# Shaping a minibinder against the flagellar protein FliT

The surface this binder covers on FliT, a flagellar protein from Paenibacillus, is a long, mostly helical face where hydrophobic patches lie among charged side chains. The binder, 83 residues long, lays its first helix and the following loop across it.

Target sequence: MTIQQILIKLTLLTDQMVDRLSEVTYEELESFTGERELLVQQLLVLQEKPTADEKEQIVSILSYDSLIKSRMEFFKNEASNFLEKQGAIKAQQVAYQTAYIPDSLFIDDRK

Starting binder: PPNLPPPQRKKLREKTKTILIRIMKAMIEFIKVALVLIILVIGPSKGAGPQSEEEKAETERLVKEAIAQAKREIAEIEATPVN

In silico complex, binder last:
Amino acid sequence: MTIQQILIKLTLLTDQMVDRLSEVTYEELESFTGERELLVQQLLVLQEKPTADEKEQIVSILSYDSLIKSRMEFFKNEASNFLEKQGAIKAQQVAYQTAYIPDSLFIDDRK
Amino acid sequence: PPNLPPPQRKKLREKTKTILIRIMKAMIEFIKVALVLIILVIGPSKGAGPQSEEEKAETERLVKEAIAQAKREIAEIEATPVN
């Protein structure tokens, strides 16, 4: 494969992920990173210098990286928050537990 | 759900810990691949000057630091027992 052919596939892969980014699972993001890695390894094997136009295409692909990474961070934070809440719930059980603990002690948005 | 019996809650936490580690490993690989692409843009090109090599070295340093930090976080997570 040529650099251009690999970059077309990378662009398509990136566009498809970005178009569905709010709907994807963490498994789909995992699969995406593996597919991208395989394509970029093919670029490395060529050991060829990209043209200016090919560099522009790589820059276009990279322009979405912060958005994709932010979605991966969303799943990371969701998992890590779950684990922290389990610890926080246990700490509250040790400190005090009753059906009528004053809401002012517990919830800021009490009505 | 938080109302599972204690053994099943531990099982859910262990599964969630595994998922967290998988996500973080995927993020590391994503960043490594991004570095390769960045190097192709700024590295070996026609008329590469001293600035091109300086930019490459700085980018590599930043990415290596990010990867090292993420690996330390993974190691801390793996070393933390699930209760």

Every structure and binding outcome here is computed, not measured. Each trial changes binder residues in the parent sequence, the best design so far, and only an improvement is carried forward.

## Trial 1: Arg13 to His, Leu37 to Lys

Against the target, this variant is predicted to perform on par with the parent sequence. The binder shifts: His13 trades target Leu83 for Phe82 and Ala88, while Lys37 leaves target Val40 and Ile58 but keeps Leu62 and hydrogen-bonds to the Leu105 backbone. The new contacts may offset the lost ones.

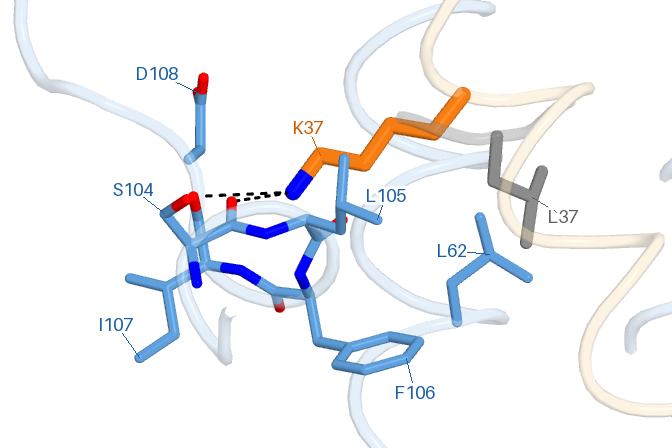
Leu37 to Lys near target Leu62 and Leu105, with the old binder laid onto the new pose, the old side chain gray, the new one orange and target residues blue. The close-ups each come from a single predicted structure, whose polar contacts are dashed; the text follows the consensus of the predictions, so the two can differ.

## Trial 2: Lys17 to Leu, Ile38 to Phe

Carrying these changes, the binder is expected to attach more firmly. On the first helix, Leu17 settles against target Leu83, which lysine only grazed, while Phe38 makes less contact with target Leu62 than isoleucine did. The leucine pairing is a plausible cause, though it is not tested alone. Both changes join the parent sequence.

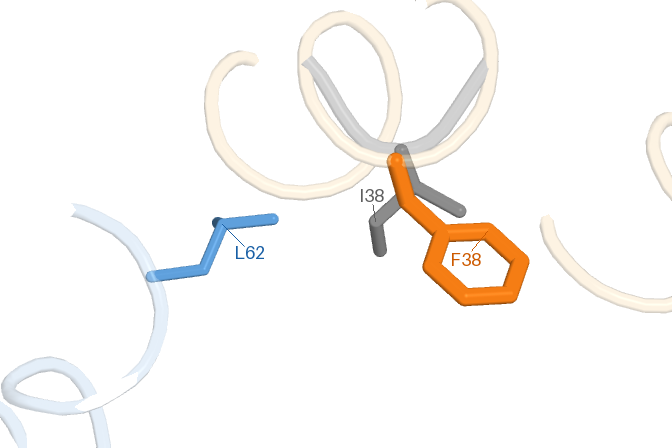
Ile38 to Phe beside target Leu62.

## Trial 3: Val36 to Leu, Leu40 to Phe

Computed for this pair: essentially unaltered binding. Late in the first helix, Phe40 rests on target Leu43, Pro50 and Ile58, which leucine only brushed. Leu36 keeps target Leu44 but loses Val40, so the extra bulk may simply trade one contact for another.

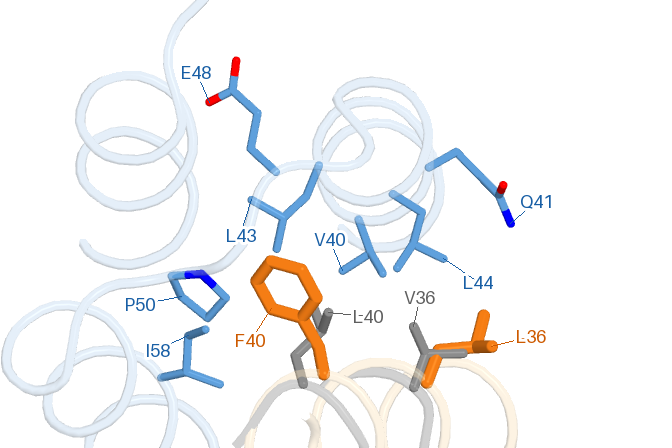
Leu40 to Phe and Val36 to Leu among target Val40, Leu43, Leu44, Pro50 and Ile58.

## Trial 4: Phe30 to Pro, Ile42 to Phe

Introduced into the binder, these changes leave predicted affinity roughly conserved. Phe30 nestles among target Phe32, Thr33, Arg36, Asp65, Ile68, Lys69 and Met72, whereas proline keeps only Lys69 in a shifted pose. Phe42 finds no lasting partner. Proline also tends to disrupt helices, and the contacts do not explain this tolerance.

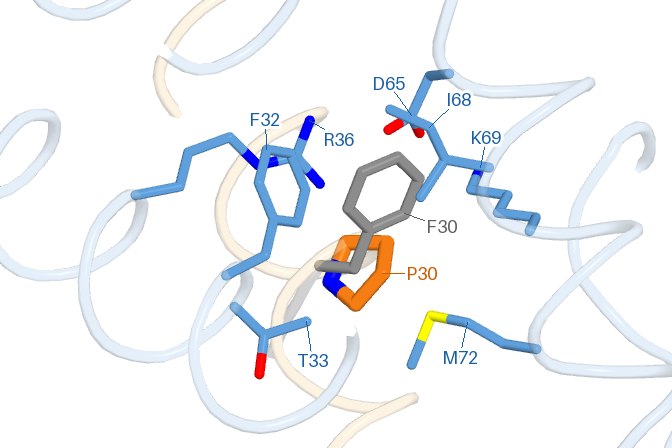
Phe30 to Pro near target Phe32, Arg36, Ile68, Lys69 and Met72.

## Trial 5: Leu37 to Ser, Val41 to Ile

This variant is predicted to perform worse than the parent sequence. Ile41 preserves valine's contacts with target Lys55, Ile58 and Val59. Ser37 keeps target Leu62 but loses Val40 and Ile58, and the binder moves. A small, polar side chain probably leaves this hydrophobic patch poorly covered.

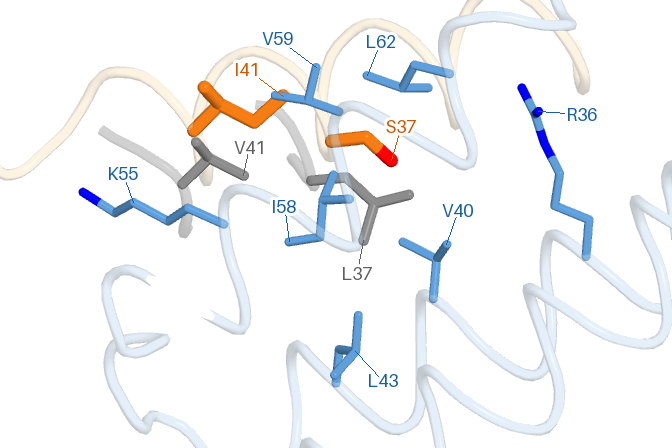
Val41 to Ile and Leu37 to Ser near target Val40, Ile58, Val59 and Leu62.

## Trial 6: Phe30 to Asn, Leu37 to Ala

With these changes, the binder is expected to attach far less firmly. Asn30 hydrogen-bonds to target Arg36 and Asp65 but gives up most of the ring's packing, and Ala37 reaches only target Leu62. The pose shifts and the loop loses contacts with target Lys49 and Lys55. Since proline was tolerated at 30, shrinking residue 37, or both together, may be the problem.

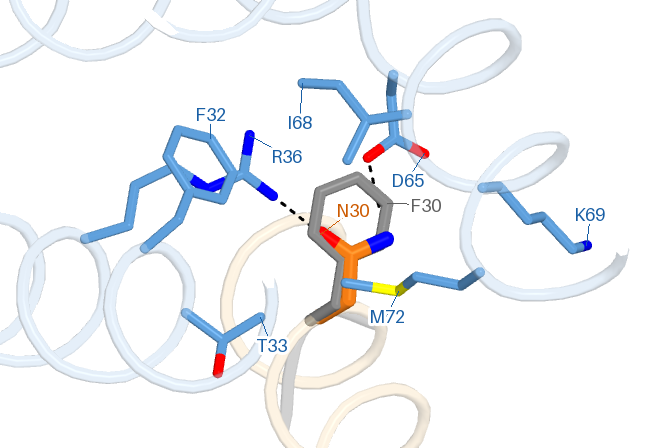
Phe30 to Asn near target Arg36, Asp65 and Met72.

## Trial 7: Asn3 to Gln, Pro6 to Phe

Computed for this pair: tighter binding. Neither original residue, near the binder's N-terminus, holds a steady target contact. Gln3 now lies against target Ile89 and Phe6 skims Lys90, while binder Thr80 gains a hydrogen bond to target Lys76. These small additions may extend the interface, and both changes enter the parent sequence.

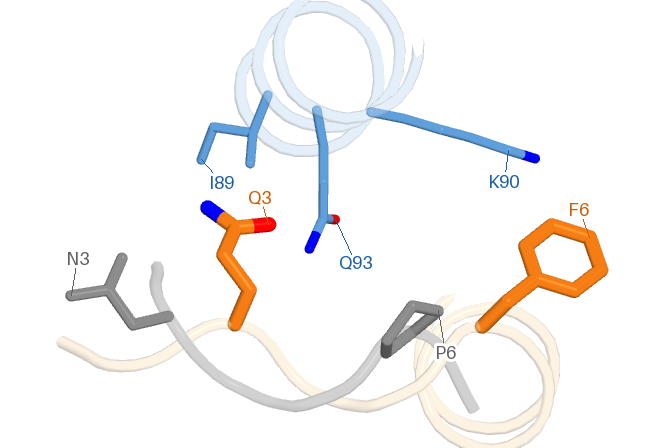
Asn3 to Gln and Pro6 to Phe near target Ile89, Lys90 and Gln93.

## Trial 8: Thr16 to Ile, Leu17 to Lys

Together, these changes compromise predicted affinity. Ile16 meets the same target residues as threonine: Ala79, Phe82 and Leu83. Lys17 largely lets go of target Leu83, and polar links to target Lys69, Lys76 and Gln93 disappear elsewhere. The result echoes trial 2, suggesting that position 17 prefers a hydrophobic side chain.

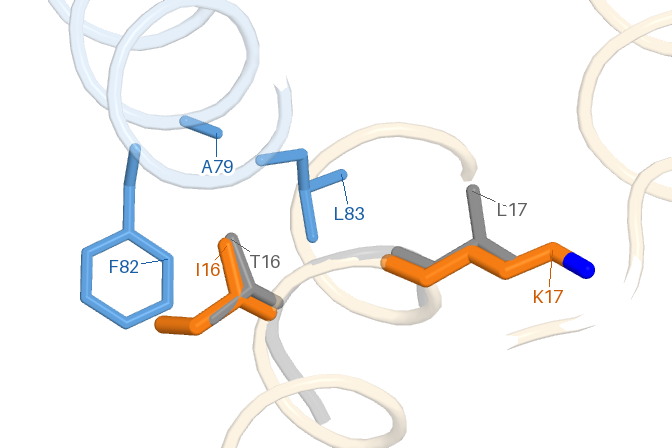
Thr16 to Ile and Leu17 to Lys beside target Ala79, Phe82 and Leu83.

## Trial 9: Thr16 to Ile, Glu29 to Lys

Against the target, this variant is predicted to outperform the parent sequence. Ile16 again keeps threonine's partners. Midway along the helix, Glu29 sat close to target Glu37, negative against negative; Lys29 forms a salt bridge with it and leans on target Thr33. Turning repulsion into attraction is the likely benefit, though it is not isolated. Both changes are kept.

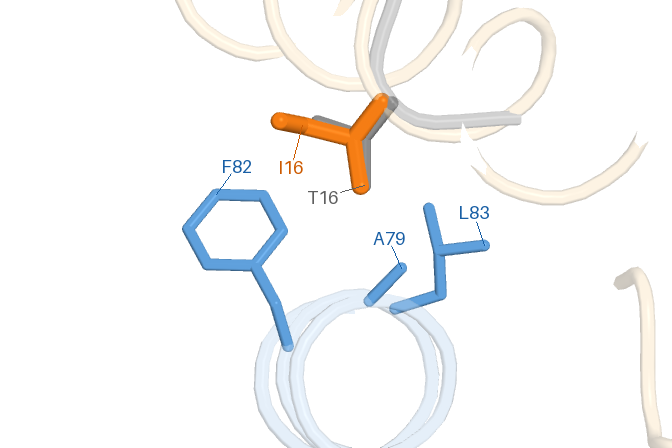
Thr16 to Ile beside target Ala79, Phe82 and Leu83.

## Trial 10: Arg13 to Tyr, Leu17 to Met

Carrying this pair, the binder should attach about as firmly, according to the prediction. Tyr13 keeps arginine's contact with target Leu83 and adds Gln86. Met17 covers target Leu83 as leucine did, consistent with either hydrophobic side chain serving here.

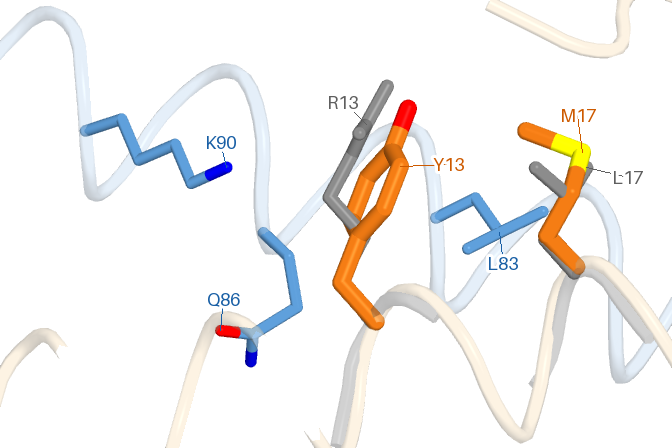
Arg13 to Tyr and Leu17 to Met near target Leu83, Gln86 and Lys90.

## Trial 11: Arg9 to Gln, Lys29 to Arg

Computed for these changes: much the same binding. Arg9 and Gln9 both make only glancing contact around target Gln86. Arg29 loses target Thr33 but retains the salt bridge to Glu37, so the positive charge seems to matter more than which residue supplies it.

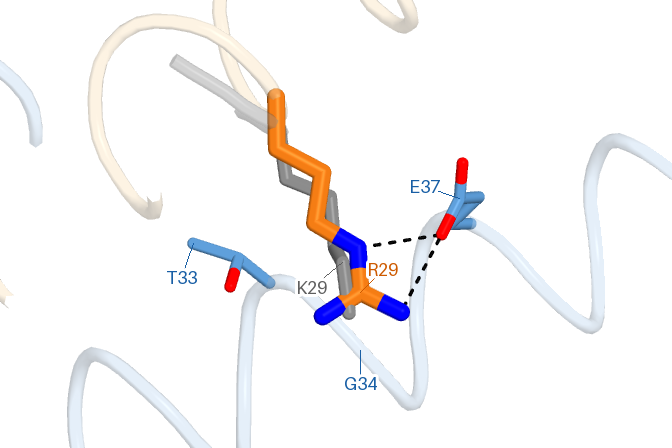
Lys29 to Arg near target Thr33 and Glu37.

## Trial 12: Gln3 to Met, Leu37 to Val

Introduced together, these changes roughly conserve predicted affinity. Met3 just brushes target Gln93, as Gln3 does in the current parent sequence. Val37 loses target Leu10 and Ile58 but holds Val40 and Leu62. Valine apparently covers enough of the patch, where serine and alanine reached only Leu62.

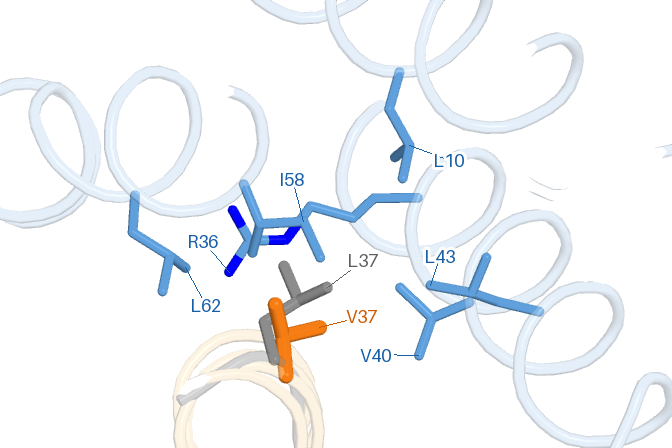
Leu37 to Val among target Leu10, Val40, Ile58 and Leu62.

## Trial 13: Ala34 to Thr, Phe38 to Lys

This variant is predicted to perform on par with the parent sequence. Thr34 hydrogen-bonds to target Arg36 and Asp65, which alanine scarcely reached; such bonds may only replace those made with water. Lys38, like phenylalanine, grazes target Leu62, suggesting that the ring contributes little.

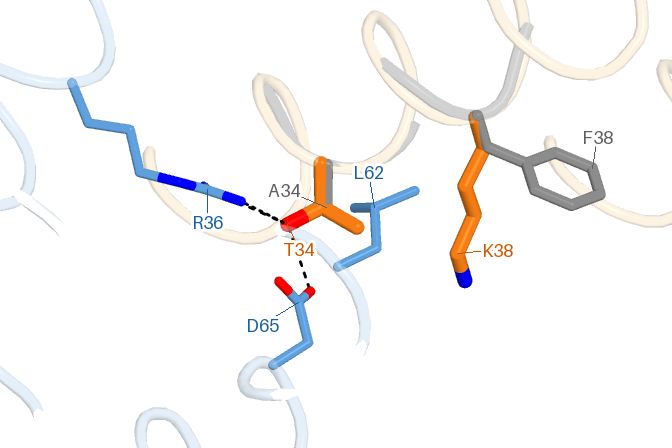
Ala34 to Thr and Phe38 to Lys near target Arg36, Leu62 and Asp65.

## Trial 14: Arg13 to Thr, Met27 to Tyr

With these changes, the binder is expected to hold with similar firmness. Tyr27 keeps methionine's contacts with target Met72, Glu73 and Lys76, adds Lys69 and hydrogen-bonds to Glu73. Thr13 has only a faint hold on target Leu83. The effects may cancel, or both may be small.

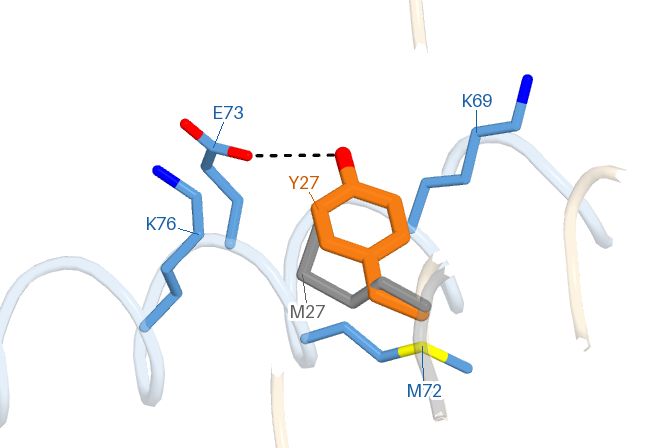
Met27 to Tyr among target Lys69, Met72, Glu73 and Lys76.

## Trial 15: Gly43 to Leu, Pro44 to Asn

Computed for this pair: far weaker binding. In the loop after the first helix, Leu43 loses glycine's backbone hydrogen bond to target Lys55, and Asn44 loosens proline's contact with target Lys49. Binder Ser45 also loses its bond to Lys55. Glycine permits unusual backbone angles and proline restricts them, so the pair probably shapes the loop for this site.

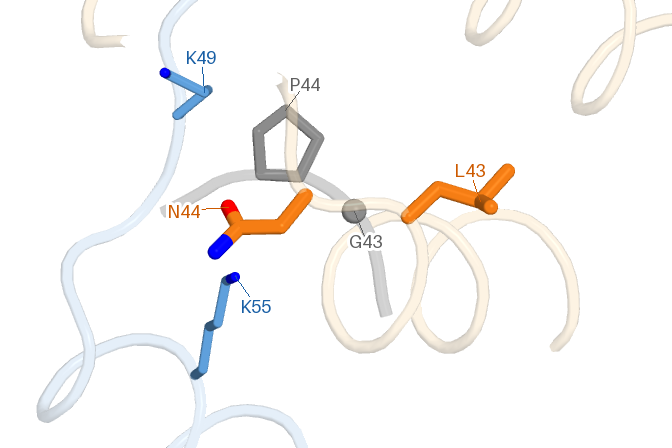
Pro44 to Asn and Gly43 to Leu near target Lys49 and Lys55.

## Trial 16: Phe6 to Gln, Lys29 to Arg

These changes leave predicted affinity about where it was. Gln6 gives up the ring's contact with target Lys90, while Arg29 again preserves the salt bridge to target Glu37. Phe6 therefore looks dispensable, despite arriving in an improved variant.

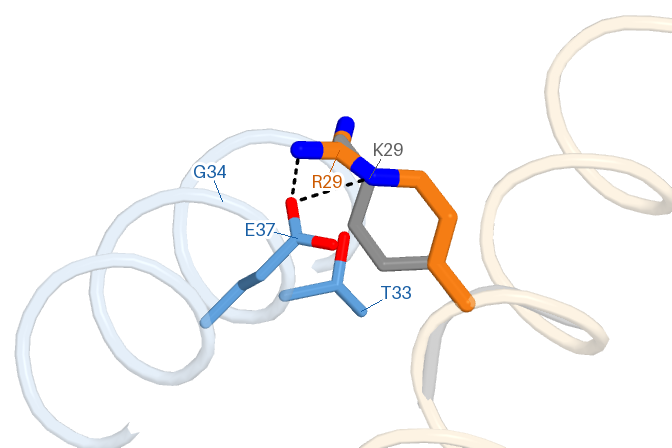
Lys29 to Arg beside target Thr33 and Glu37.

## Trial 17: Val36 to Thr, Ser45 to Ala

Against the target, this variant is predicted to match the parent sequence, more or less. Thr36, similar in shape to valine, keeps target Val40 and Leu44. In the loop, Ala45 touches target Lys55 without serine's hydrogen bond, so losing that bond alone is unlikely to explain trial 15.

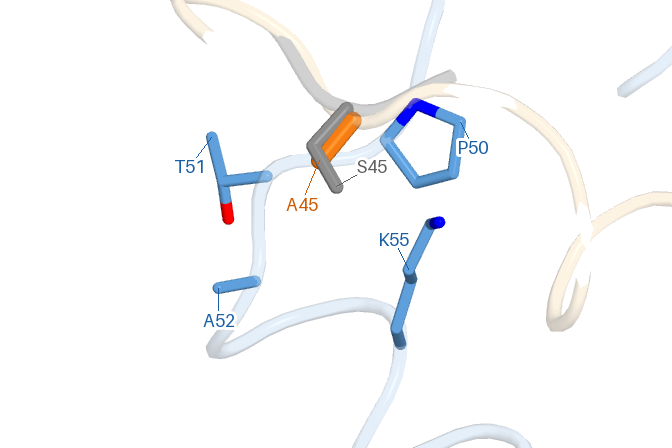
Ser45 to Ala near target Pro50, Thr51 and Lys55.

## Trial 18: Ile16 to Thr, Ile19 to Thr

Carrying both threonines, the binder is expected to attach about as firmly. Thr16 retains target Ala79, Phe82 and Leu83, and Thr19 stays against target Tyr26 while adding a hydrogen bond to it. Tolerating the reversal at 16 further points to Lys29 as the useful change in trial 9.

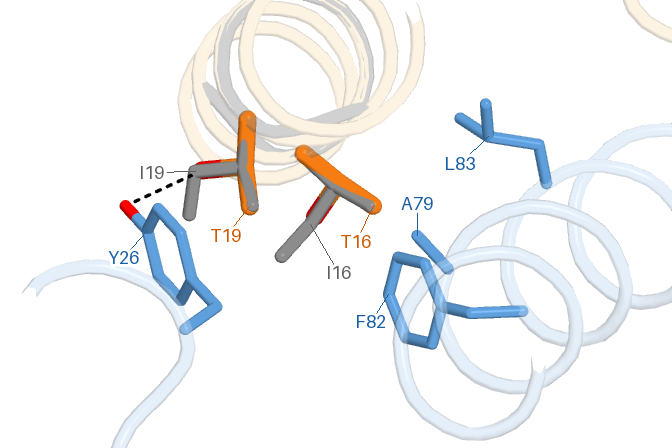
Ile16 to Thr and Ile19 to Thr near target Tyr26, Ala79, Phe82 and Leu83.

## What FliT wants from a binder

The best design comes from trial 9 and carries Gln3, Phe6, Ile16, Leu17, Lys29 and Phe38. It is predicted to bind far better than the starting sequence, with a confidently modelled interface.

Final binder: PPQLPFPQRKKLREKILTILIRIMKAMIKFIKVALVLFILVIGPSKGAGPQSEEEKAETERLVKEAIAQAKREIAEIEATPVN

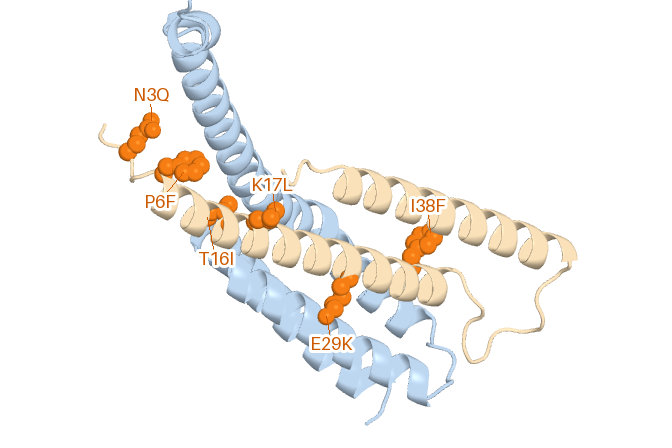
The final complex, with the target pale blue, the binder pale orange and side chains that differ from the start as orange spheres.

The predictions favor a helix with a hydrophobic face: leucine or methionine at binder position 17 against target Leu83, and leucine or valine at 37 against target Val40 and Leu62. Binder Leu20, Ile23, Met27 and Phe30 span the surface between these patches, although 20 and 23 are untested and the need for a ring at 30 is unsettled. Binder positions 6, 13, 16 and 38 appear permissive.

They also favor lysine or arginine at binder position 29, opposite target Glu37, and the Gly43–Pro44 loop beside target Lys49 and Lys55. Since changes came in pairs, the cautions are inferences: avoid a negative charge at 29, lysine at 17, serine or alanine at 37, and replacing the loop's glycine and proline together.